# A nanobody against a Bacteroidales DUF4286 domain-containing protein

Target sequence: MIVYNTTFHAHNDAVERFLEWLRAEYIPKATVDGRLSEPRLTLVLNAEESDGRNYSLQFRASDVDTLRAWYEEVGDDLVEEMAKRFGHQVAGFSTLLEEVDL

Starting nanobody (VHH) sequence: QVQLVESGGGLVQAGGSLRLSCAASERSIFIKQMGWFRQAPGKEREFVAAIRLRDNSTDYADSVKGRFTISRDNNKNTISLQMNSLKPEDTAVYYCAAIIGERFRGGGDDELHWGQGTQVTVSS

Structure prediction before any mutation:
Amino acid sequence: MIVYNTTFHAHNDAVERFLEWLRAEYIPKATVDGRLSEPRLTLVLNAEESDGRNYSLQFRASDVDTLRAWYEEVGDDLVEEMAKRFGHQVAGFSTLLEEVDL
Amino acid sequence: QVQLVESGGGLVQAGGSLRLSCAASERSIFIKQMGWFRQAPGKEREFVAAIRLRDNSTDYADSVKGRFTISRDNNKNTISLQMNSLKPEDTAVYYCAAIIGERFRGGGDDELHWGQGTQVTVSS
Repeated sequence: MIVYNTTFHAHNDAVERFLEWLRAEYIPKATVDGRLSEPRLTLVLNAEESDGRNYSLQFRASDVDTLRAWYEEVGDDLVEEMAKRFGHQVAGFSTLLEEVDL
Repeated sequence: QVQLVESGGGLVQAGGSLRLSCAASERSIFIKQMGWFRQAPGKEREFVAAIRLRDNSTDYADSVKGRFTISRDNNKNTISLQMNSLKPEDTAVYYCAAIIGERFRGGGDDELHWGQGTQVTVSS
């Protein structure tokens, strides 16, 4: 299983609106066809001085090829919409993780 | 982390043809666009051709239109550049390039990544 992780930095004046949009639009649209599943949104606990908050949003996908197809068909457009809606108030960095057996 | 590996370069006579290939690594997920640039000795790197992965739309530099064709291979992370009617002025190192969306900073700034390059030499 692959974990698609994106760490977002949202400026303080946009956090509430960003989280509302993630719940209402991004997550439903990202998961509607079942290629991404098990959304998990977490707050990254930071040092005291910050102009915003960092959130990790993770999804599971069966393999790299499934995630790639999803990104080309769905994800690129969703990220573009996010950039248009929030501008410089939100930035992100995506990483791929592979689950390892314990 | 995208890794791009070019192949298919070499020496060819003017008027001849070559086909370049570029493979992105299996772990390359967030590719938005792939393409080719070239750099002749003592010159700046210049755009040659690009293909957008979302819809396979293509774009070409004026200097290569009608002679070069960019394509994707069977939904793999591989693109090709078919180069026909080659001229000595096409001599350059050809670089595969990709626009990657793993990082965004609002306003649409995407990272551009490069392969190691493959030499194309067109002799008179």

The site on the DUF4286 protein combined a helical surface, running from V64 to A83, with strand residues including Y4 and V90 to S94. In the starting complex, the binder's first complementarity-determining loop, CDR1, lay against both helix and strand. CDR2 faced acidic helical residues, and CDR3 made backbone hydrogen bonds with target G92 and S94. Numbering is sequential along each chain and follows no antibody scheme.

All structures and binding outcomes here were computed, and none was tested by experiment. Each trial mutated the current lead, meaning the best design up to that point.

## The CDR3 glycines and the helical face

In trial 1, once G101N was introduced in CDR3, the nanobody became a weaker binder in the prediction. Binder G101 had only grazed target Y71, and the variant could not be placed reliably. The loop may have needed glycine's small size or backbone freedom there.

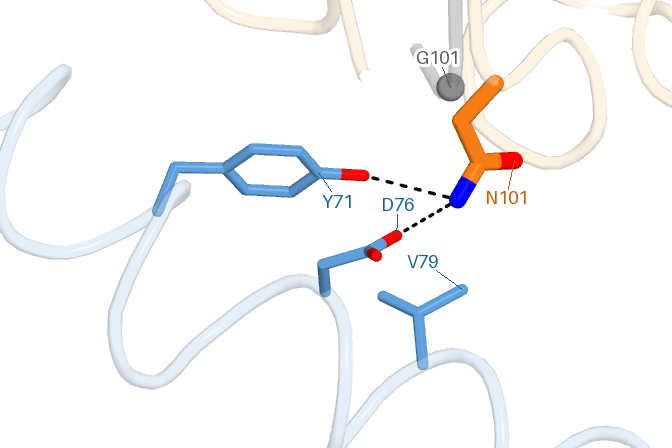
G101N with target Y71, D76 and V79, showing the old side chain in gray, the new one in orange and target residues in blue. Here and below, any dashes link polar atoms that lie close in one sampled model; the discussion ignores those that don't recur across predictions.

The R54L variant of trial 2, set against the current lead, was a far weaker predicted binder. In CDR2, R54 had rested against target D77 and formed salt bridges with D77 and E80. No dependable model of the variant complex emerged, but leucine cannot pair with a carboxylate, so the lost charge was a likely cause.

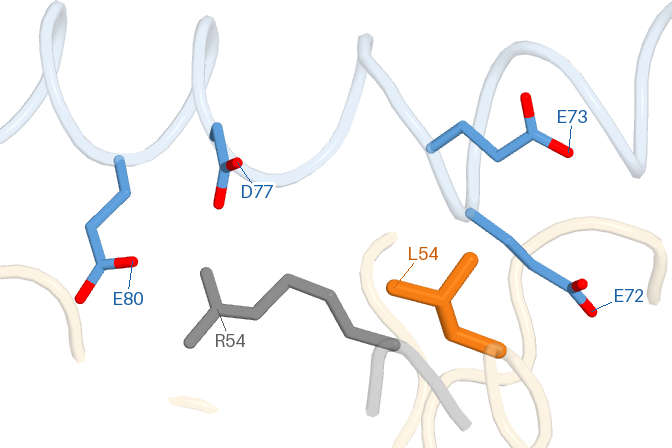
R54L beside target E72, E73, D77 and E80.

In simulations of the complex, the G106A variant of trial 3 was predicted to bind about as favorably as the current lead. This CDR3 glycine had skimmed target A83, G87, H88 and V90. Alanine settled against G87 and made a backbone hydrogen bond to H88, while binder R105 gained contact with target A91. The added contacts brought no clear benefit, and the mutation was not kept.

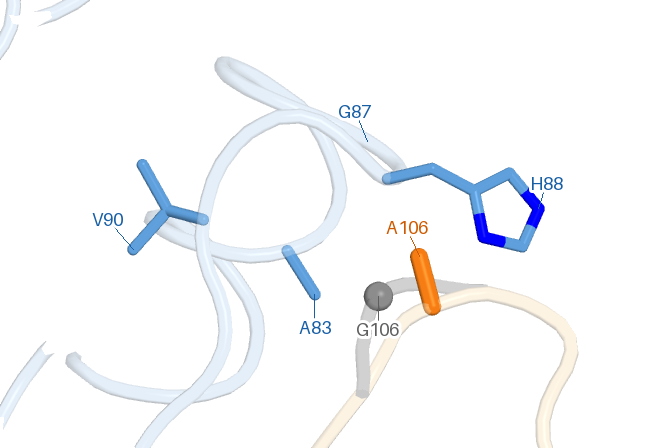
G106A near target A83, G87, H88 and V90.

The binder with F30V and I31F in CDR1, trial 4, was expected to bind far less avidly than the current lead. Binder F30 had nestled among target Y4, Y71 and S94, whereas I31 hardly reached Y71. The variant's placement was uncertain. Removing a well-seated ring, adding bulk next door, or both could have been responsible.

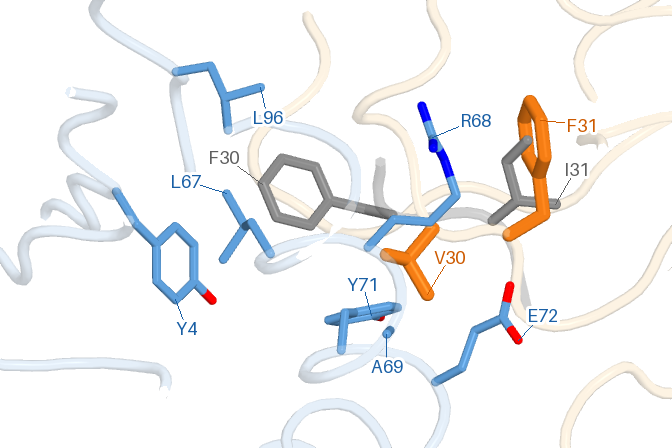
F30V and I31F laid onto the earlier design's pose, with target residues including Y4, Y71 and E72.

With I29F and R54P introduced in trial 5, predicted binding weakened. Binder I29 had fitted among target V64, L67, R68 and L96, where phenylalanine may have been too large. Proline removed the CDR2 charge facing target D77 and E80 and would also restrict the backbone. The variant gave no trustworthy structure, and the two effects could not be separated.

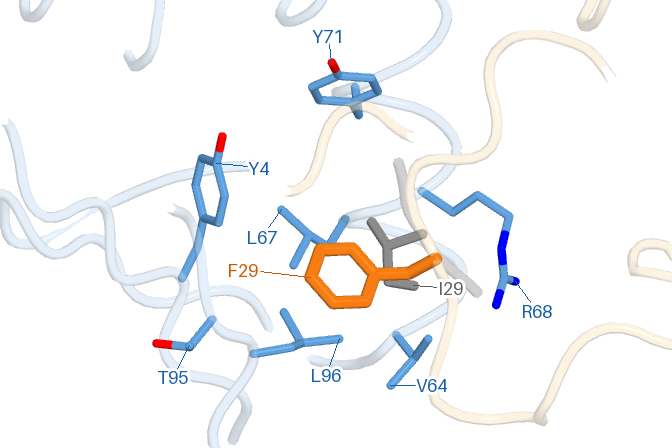
I29F among target residues including V64, L67, R68 and L96.

## The strand edge and the acidic patch

Set against the current lead, the L53F and R103S variant of trial 6 was predicted to be a roughly equivalent binder. In CDR2, phenylalanine leaned on target E72, which leucine had scarcely reached. In CDR3, serine touched target F93 as arginine had, suggesting that this contact needed no long, charged side chain. Neither mutation was retained.

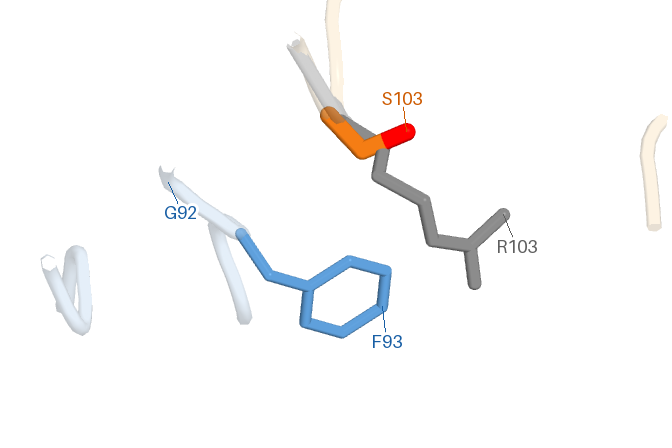
R103S beside target G92 and F93.

In the trial 7 simulations, the E102G and R103E variant was predicted to bind less favorably than the current lead. Binder G102 kept the backbone pairing with target S94 and added a backbone hydrogen bond to Y71, but lost contact with F93, which binder E103 still touched and binder R27 now reached. Elsewhere, binder E26 lost its hydrogen bond to target R68, binder K32 its contact with Y71, and binder R54 its salt bridge to E80. The paired mutations may have shifted how the loops sat.

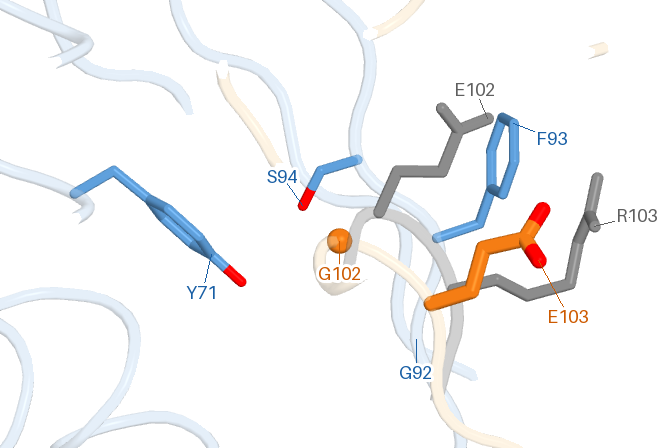
E102G and R103E with target Y71, G92, F93 and S94.

The trial 8 binder, with I29Q and F104H, was expected to bind less avidly than the current lead. In CDR3, F104 had occupied a hydrophobic pocket formed by target F8, V79, M82, V90, A91 and G92, and binder I29 also had largely nonpolar surroundings. The variant's binding mode remained unresolved, but burying a more polar group at either position would plausibly be costly.

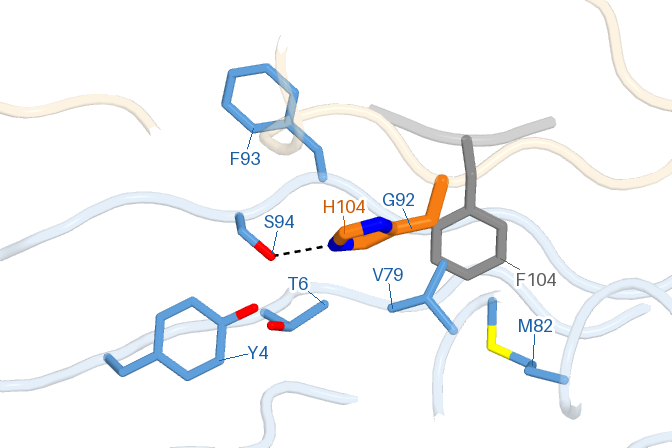
F104H with target residues including V79, M82, G92 and F93.

Once L53M and E102N were introduced in trial 9, the nanobody became a tighter predicted binder. Methionine lay against target E72, which leucine had only brushed. Asparagine preserved the backbone hydrogen bond with target S94 while giving up contact with F93. A flexible CDR2 side chain, or one less negative charge near an acidic target, may have helped, though neither mutation was tested alone. Both were carried forward in the current lead.

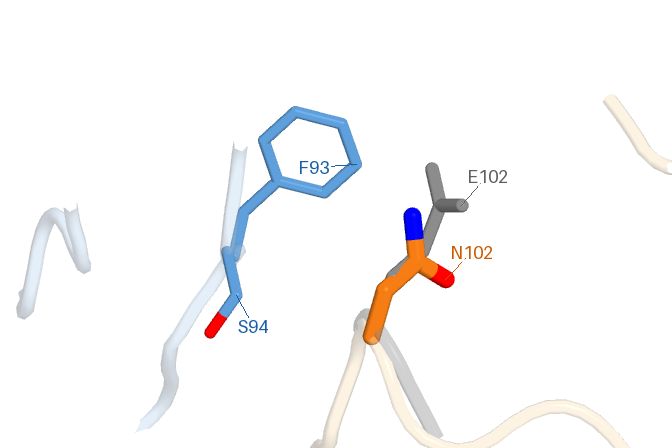
E102N beside target F93 and S94.

The R103E variant of trial 10, set against this new lead, was an equivalent binder in the model and was not adopted. Glutamate rested on target F93 just as arginine had. Tolerance of a charge reversal suggested that the loss in trial 7 owed more to E102G, although the background had since changed.

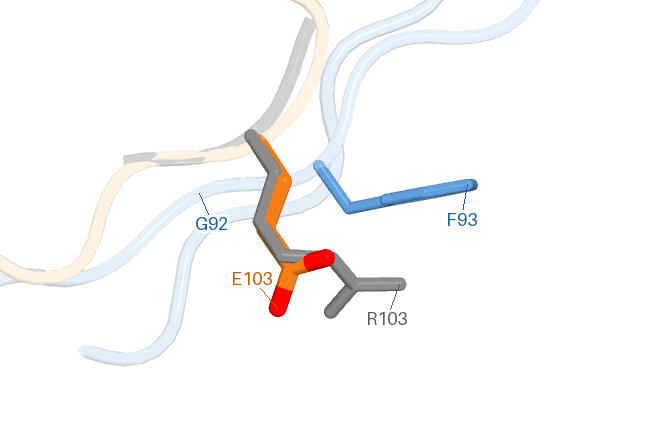
R103E beside target G92 and F93.

In simulations for trial 11, the R54K and N102D variant was computed to bind about as favorably as the current lead, which stayed in place. Lysine kept the contact and salt bridge with target D77 but not the bridge to E80, so pairing with D77 appeared sufficient. Aspartate maintained the backbone bond with target S94, which argued against charge removal alone as the explanation for trial 9.

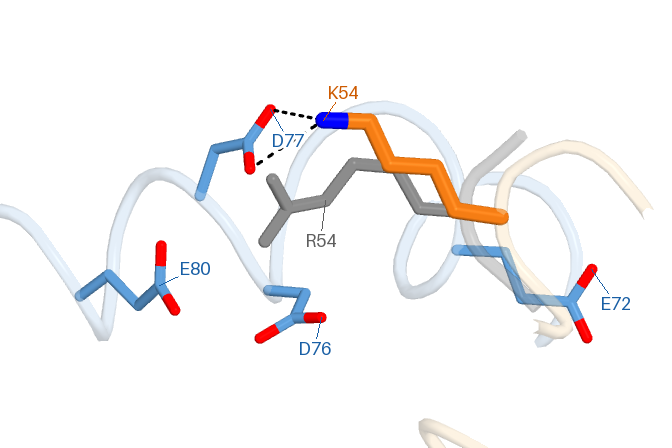
R54K facing target E72, D76, D77 and E80.

## The hydrophobic pockets

The binder with F30Y, trial 12, was expected to bind less avidly than the current lead. The CDR1 ring still lay against target Y4 and Y71 but exchanged S94 for L96, and binder G101 gained a backbone hydrogen bond to Y71. The contacts did not clearly explain the loss. Perhaps the added hydroxyl was difficult to bury.

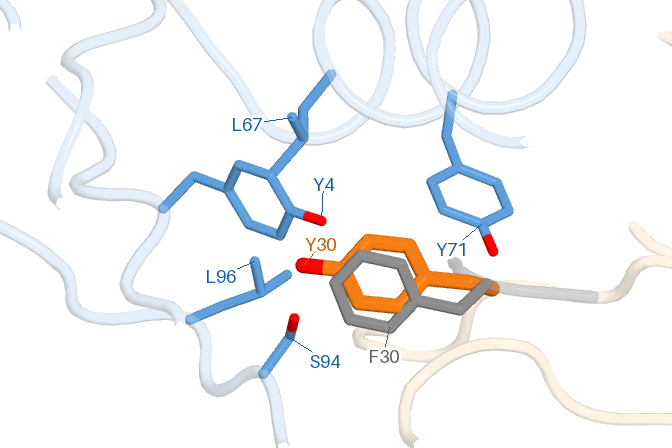
F30Y among target Y4, L67, Y71, S94 and L96.

When F104M was introduced in trial 13, the nanobody became a weaker binder in the model. Methionine retained the backbone bond with target G92 and touched V79 and G92, but lost F8, M82, V90 and A91. Hydrophobicity alone seemed insufficient, since a slender chain could not cover the pocket as the broad ring had.

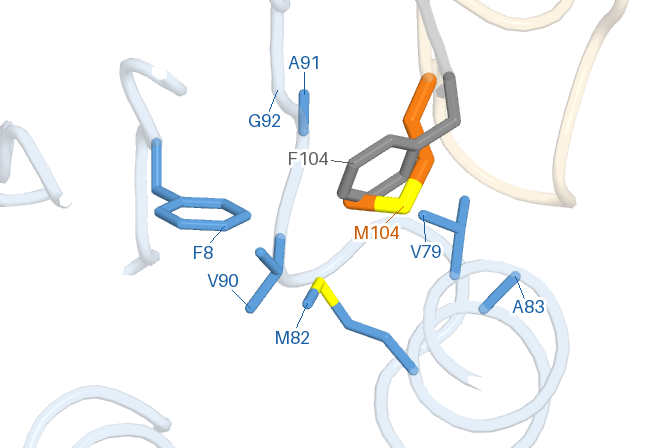
F104M with target F8, V79, M82, A83, V90, A91 and G92.

The I29V variant of trial 14, compared with the current lead, was a stronger predicted binder and replaced it. Isoleucine had by then been contacting target L67, R68 and L96, and valine met the same residues, so the contacts left the gain unexplained. Being one carbon smaller, valine may have fitted more easily while remaining branched and nonpolar.

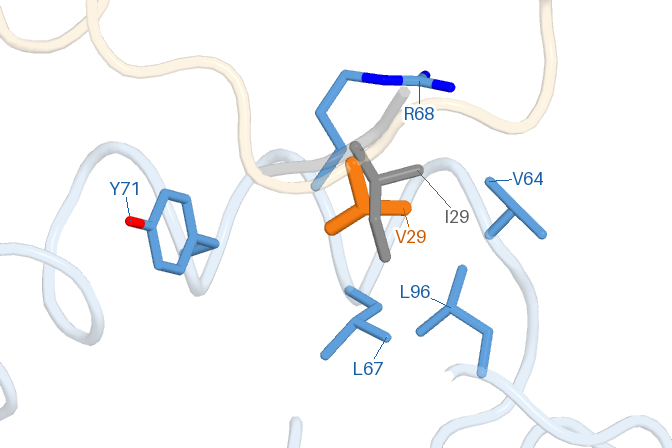
I29V among target V64, L67, R68, Y71 and L96.

## CDR1 and CDR3 across the site

In the simulated complex of trial 15, the G101V and R105N variant was predicted to bind far less favorably than the current lead. Valine, like glycine, hardly touched target Y71. Asparagine made a backbone hydrogen bond to target H88, where arginine had merely skirted V90 and A91. In CDR1, however, K32 lost its contacts with target Y71 and D76, including the D76 salt bridge. Read with trial 1, this suggested that a side chain at binder position 101 disturbed the neighboring loop, though R105N may have contributed.

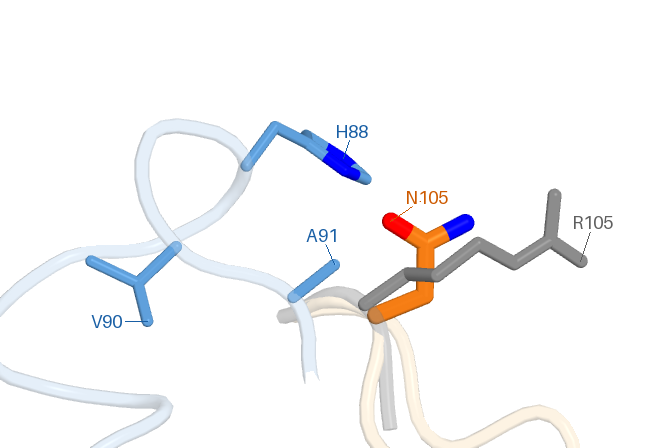
R105N near target H88, V90 and A91.

The binder with S28D in CDR1, trial 16, was expected to bind more avidly than the current lead, and the mutation was kept. Serine had made a backbone hydrogen bond to target R68, whereas aspartate made only glancing contact. Instead, binder E26 gained a salt bridge with R68, even as the like-charged binder framework residue R72 came close to that arginine. The benefit therefore seemed indirect, perhaps arising from a more acidic loop around a basic target residue.

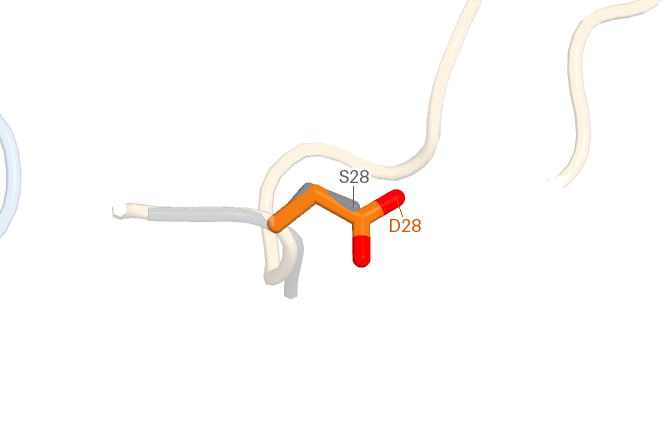
S28D on the binder, with no target residue close enough to be drawn.

Once F104R and G106R were introduced in trial 17, predicted binding became far weaker. Binder R104 kept the backbone bond with target G92 but packed only against V79, losing M82, A83, V90 and A91. Binder R106 lay against target H88, which glycine had just skimmed. Placing a charge in the hydrophobic pocket was the likelier cause, in keeping with the other replacements of F104, but it was not isolated.

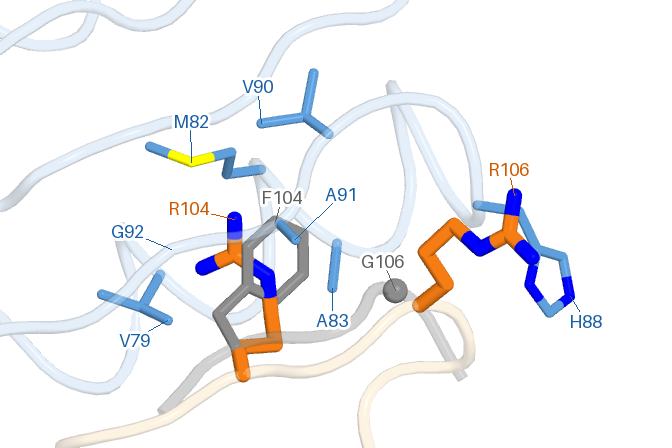
F104R and G106R with target residues including V79, M82, H88 and G92.

The V29I and N102G variant of trial 18, set against the current lead, was a weaker computed binder. Isoleucine touched target L67, R68 and L96 as valine had. Glycine kept the backbone pairing with target S94 and bonded to Y71, while binder F30 gained target L96 and binder K32 lost Y71. Either mutation could have hurt: one reversed trial 14, and the other accompanied the same K32 loss in trial 7.

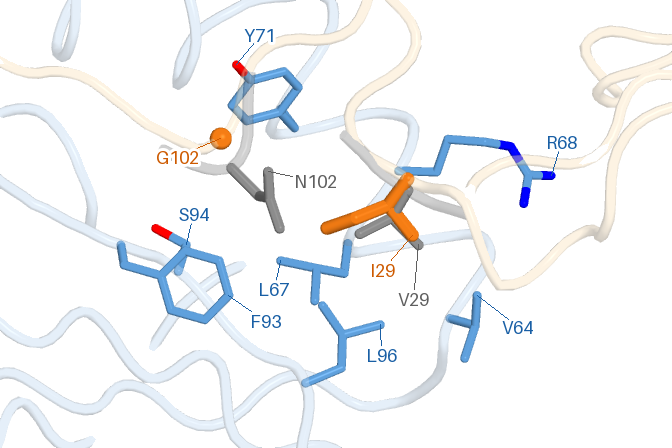
V29I and N102G with target residues including L67, R68, Y71, S94 and L96.

In simulations for trial 19, the R103E variant was predicted to bind about as favorably as the current lead and was not retained. Either side chain rested against target F93, again suggesting that charge mattered little at this CDR3 position.

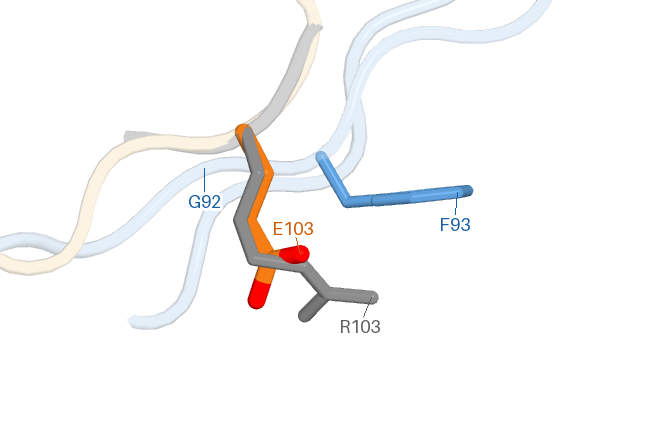
R103E alongside target G92 and F93.

## The whole interface

The best design overall came from trial 16 and carried S28D, I29V, L53M and E102N. It was predicted to bind far better than the starting nanobody, and its interface was modelled with confidence.

Final sequence: QVQLVESGGGLVQAGGSLRLSCAASERDVFIKQMGWFRQAPGKEREFVAAIRMRDNSTDYADSVKGRFTISRDNNKNTISLQMNSLKPEDTAVYYCAAIIGNRFRGGGDDELHWGQGTQVTVSS

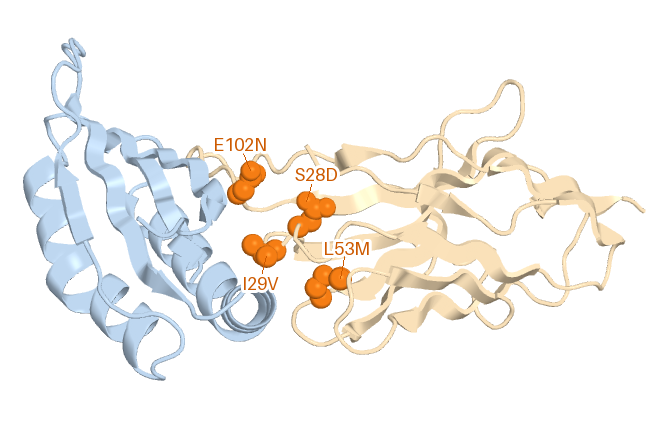
The final complex, with the target in pale blue, the binder in pale orange and side chains that differ from the start as orange spheres.

The predictions favored nonpolar anchors of particular shapes: phenylalanine at binder position 104 against target V79, M82 and V90, phenylalanine at 30 against target Y4 and Y71, and valine at 29 against target L67, R68 and L96. Even their close relatives, respectively methionine, tyrosine and isoleucine, fared worse.

Around these anchors, the favored design matched the target's charges. Binder position 54 appeared to need a positive side chain for target D77, while binder K32, R72 and E26 paired with target D76, E72 and R68, respectively. Aspartate was preferred to serine at binder position 28. Binder M53 and N102 were favored as a pair, and the backbones of positions 102 and 104 held the target strand at S94 and G92. Binder position 103 tolerated varied side chains.

The predictions argued against polar or slimmer replacements for the aromatic anchors, loss of the charge at 54, a side chain at 101 and probably glycine at 102. New hydrogen bonds were a poor guide by themselves, since several appeared in variants with weaker predicted binding.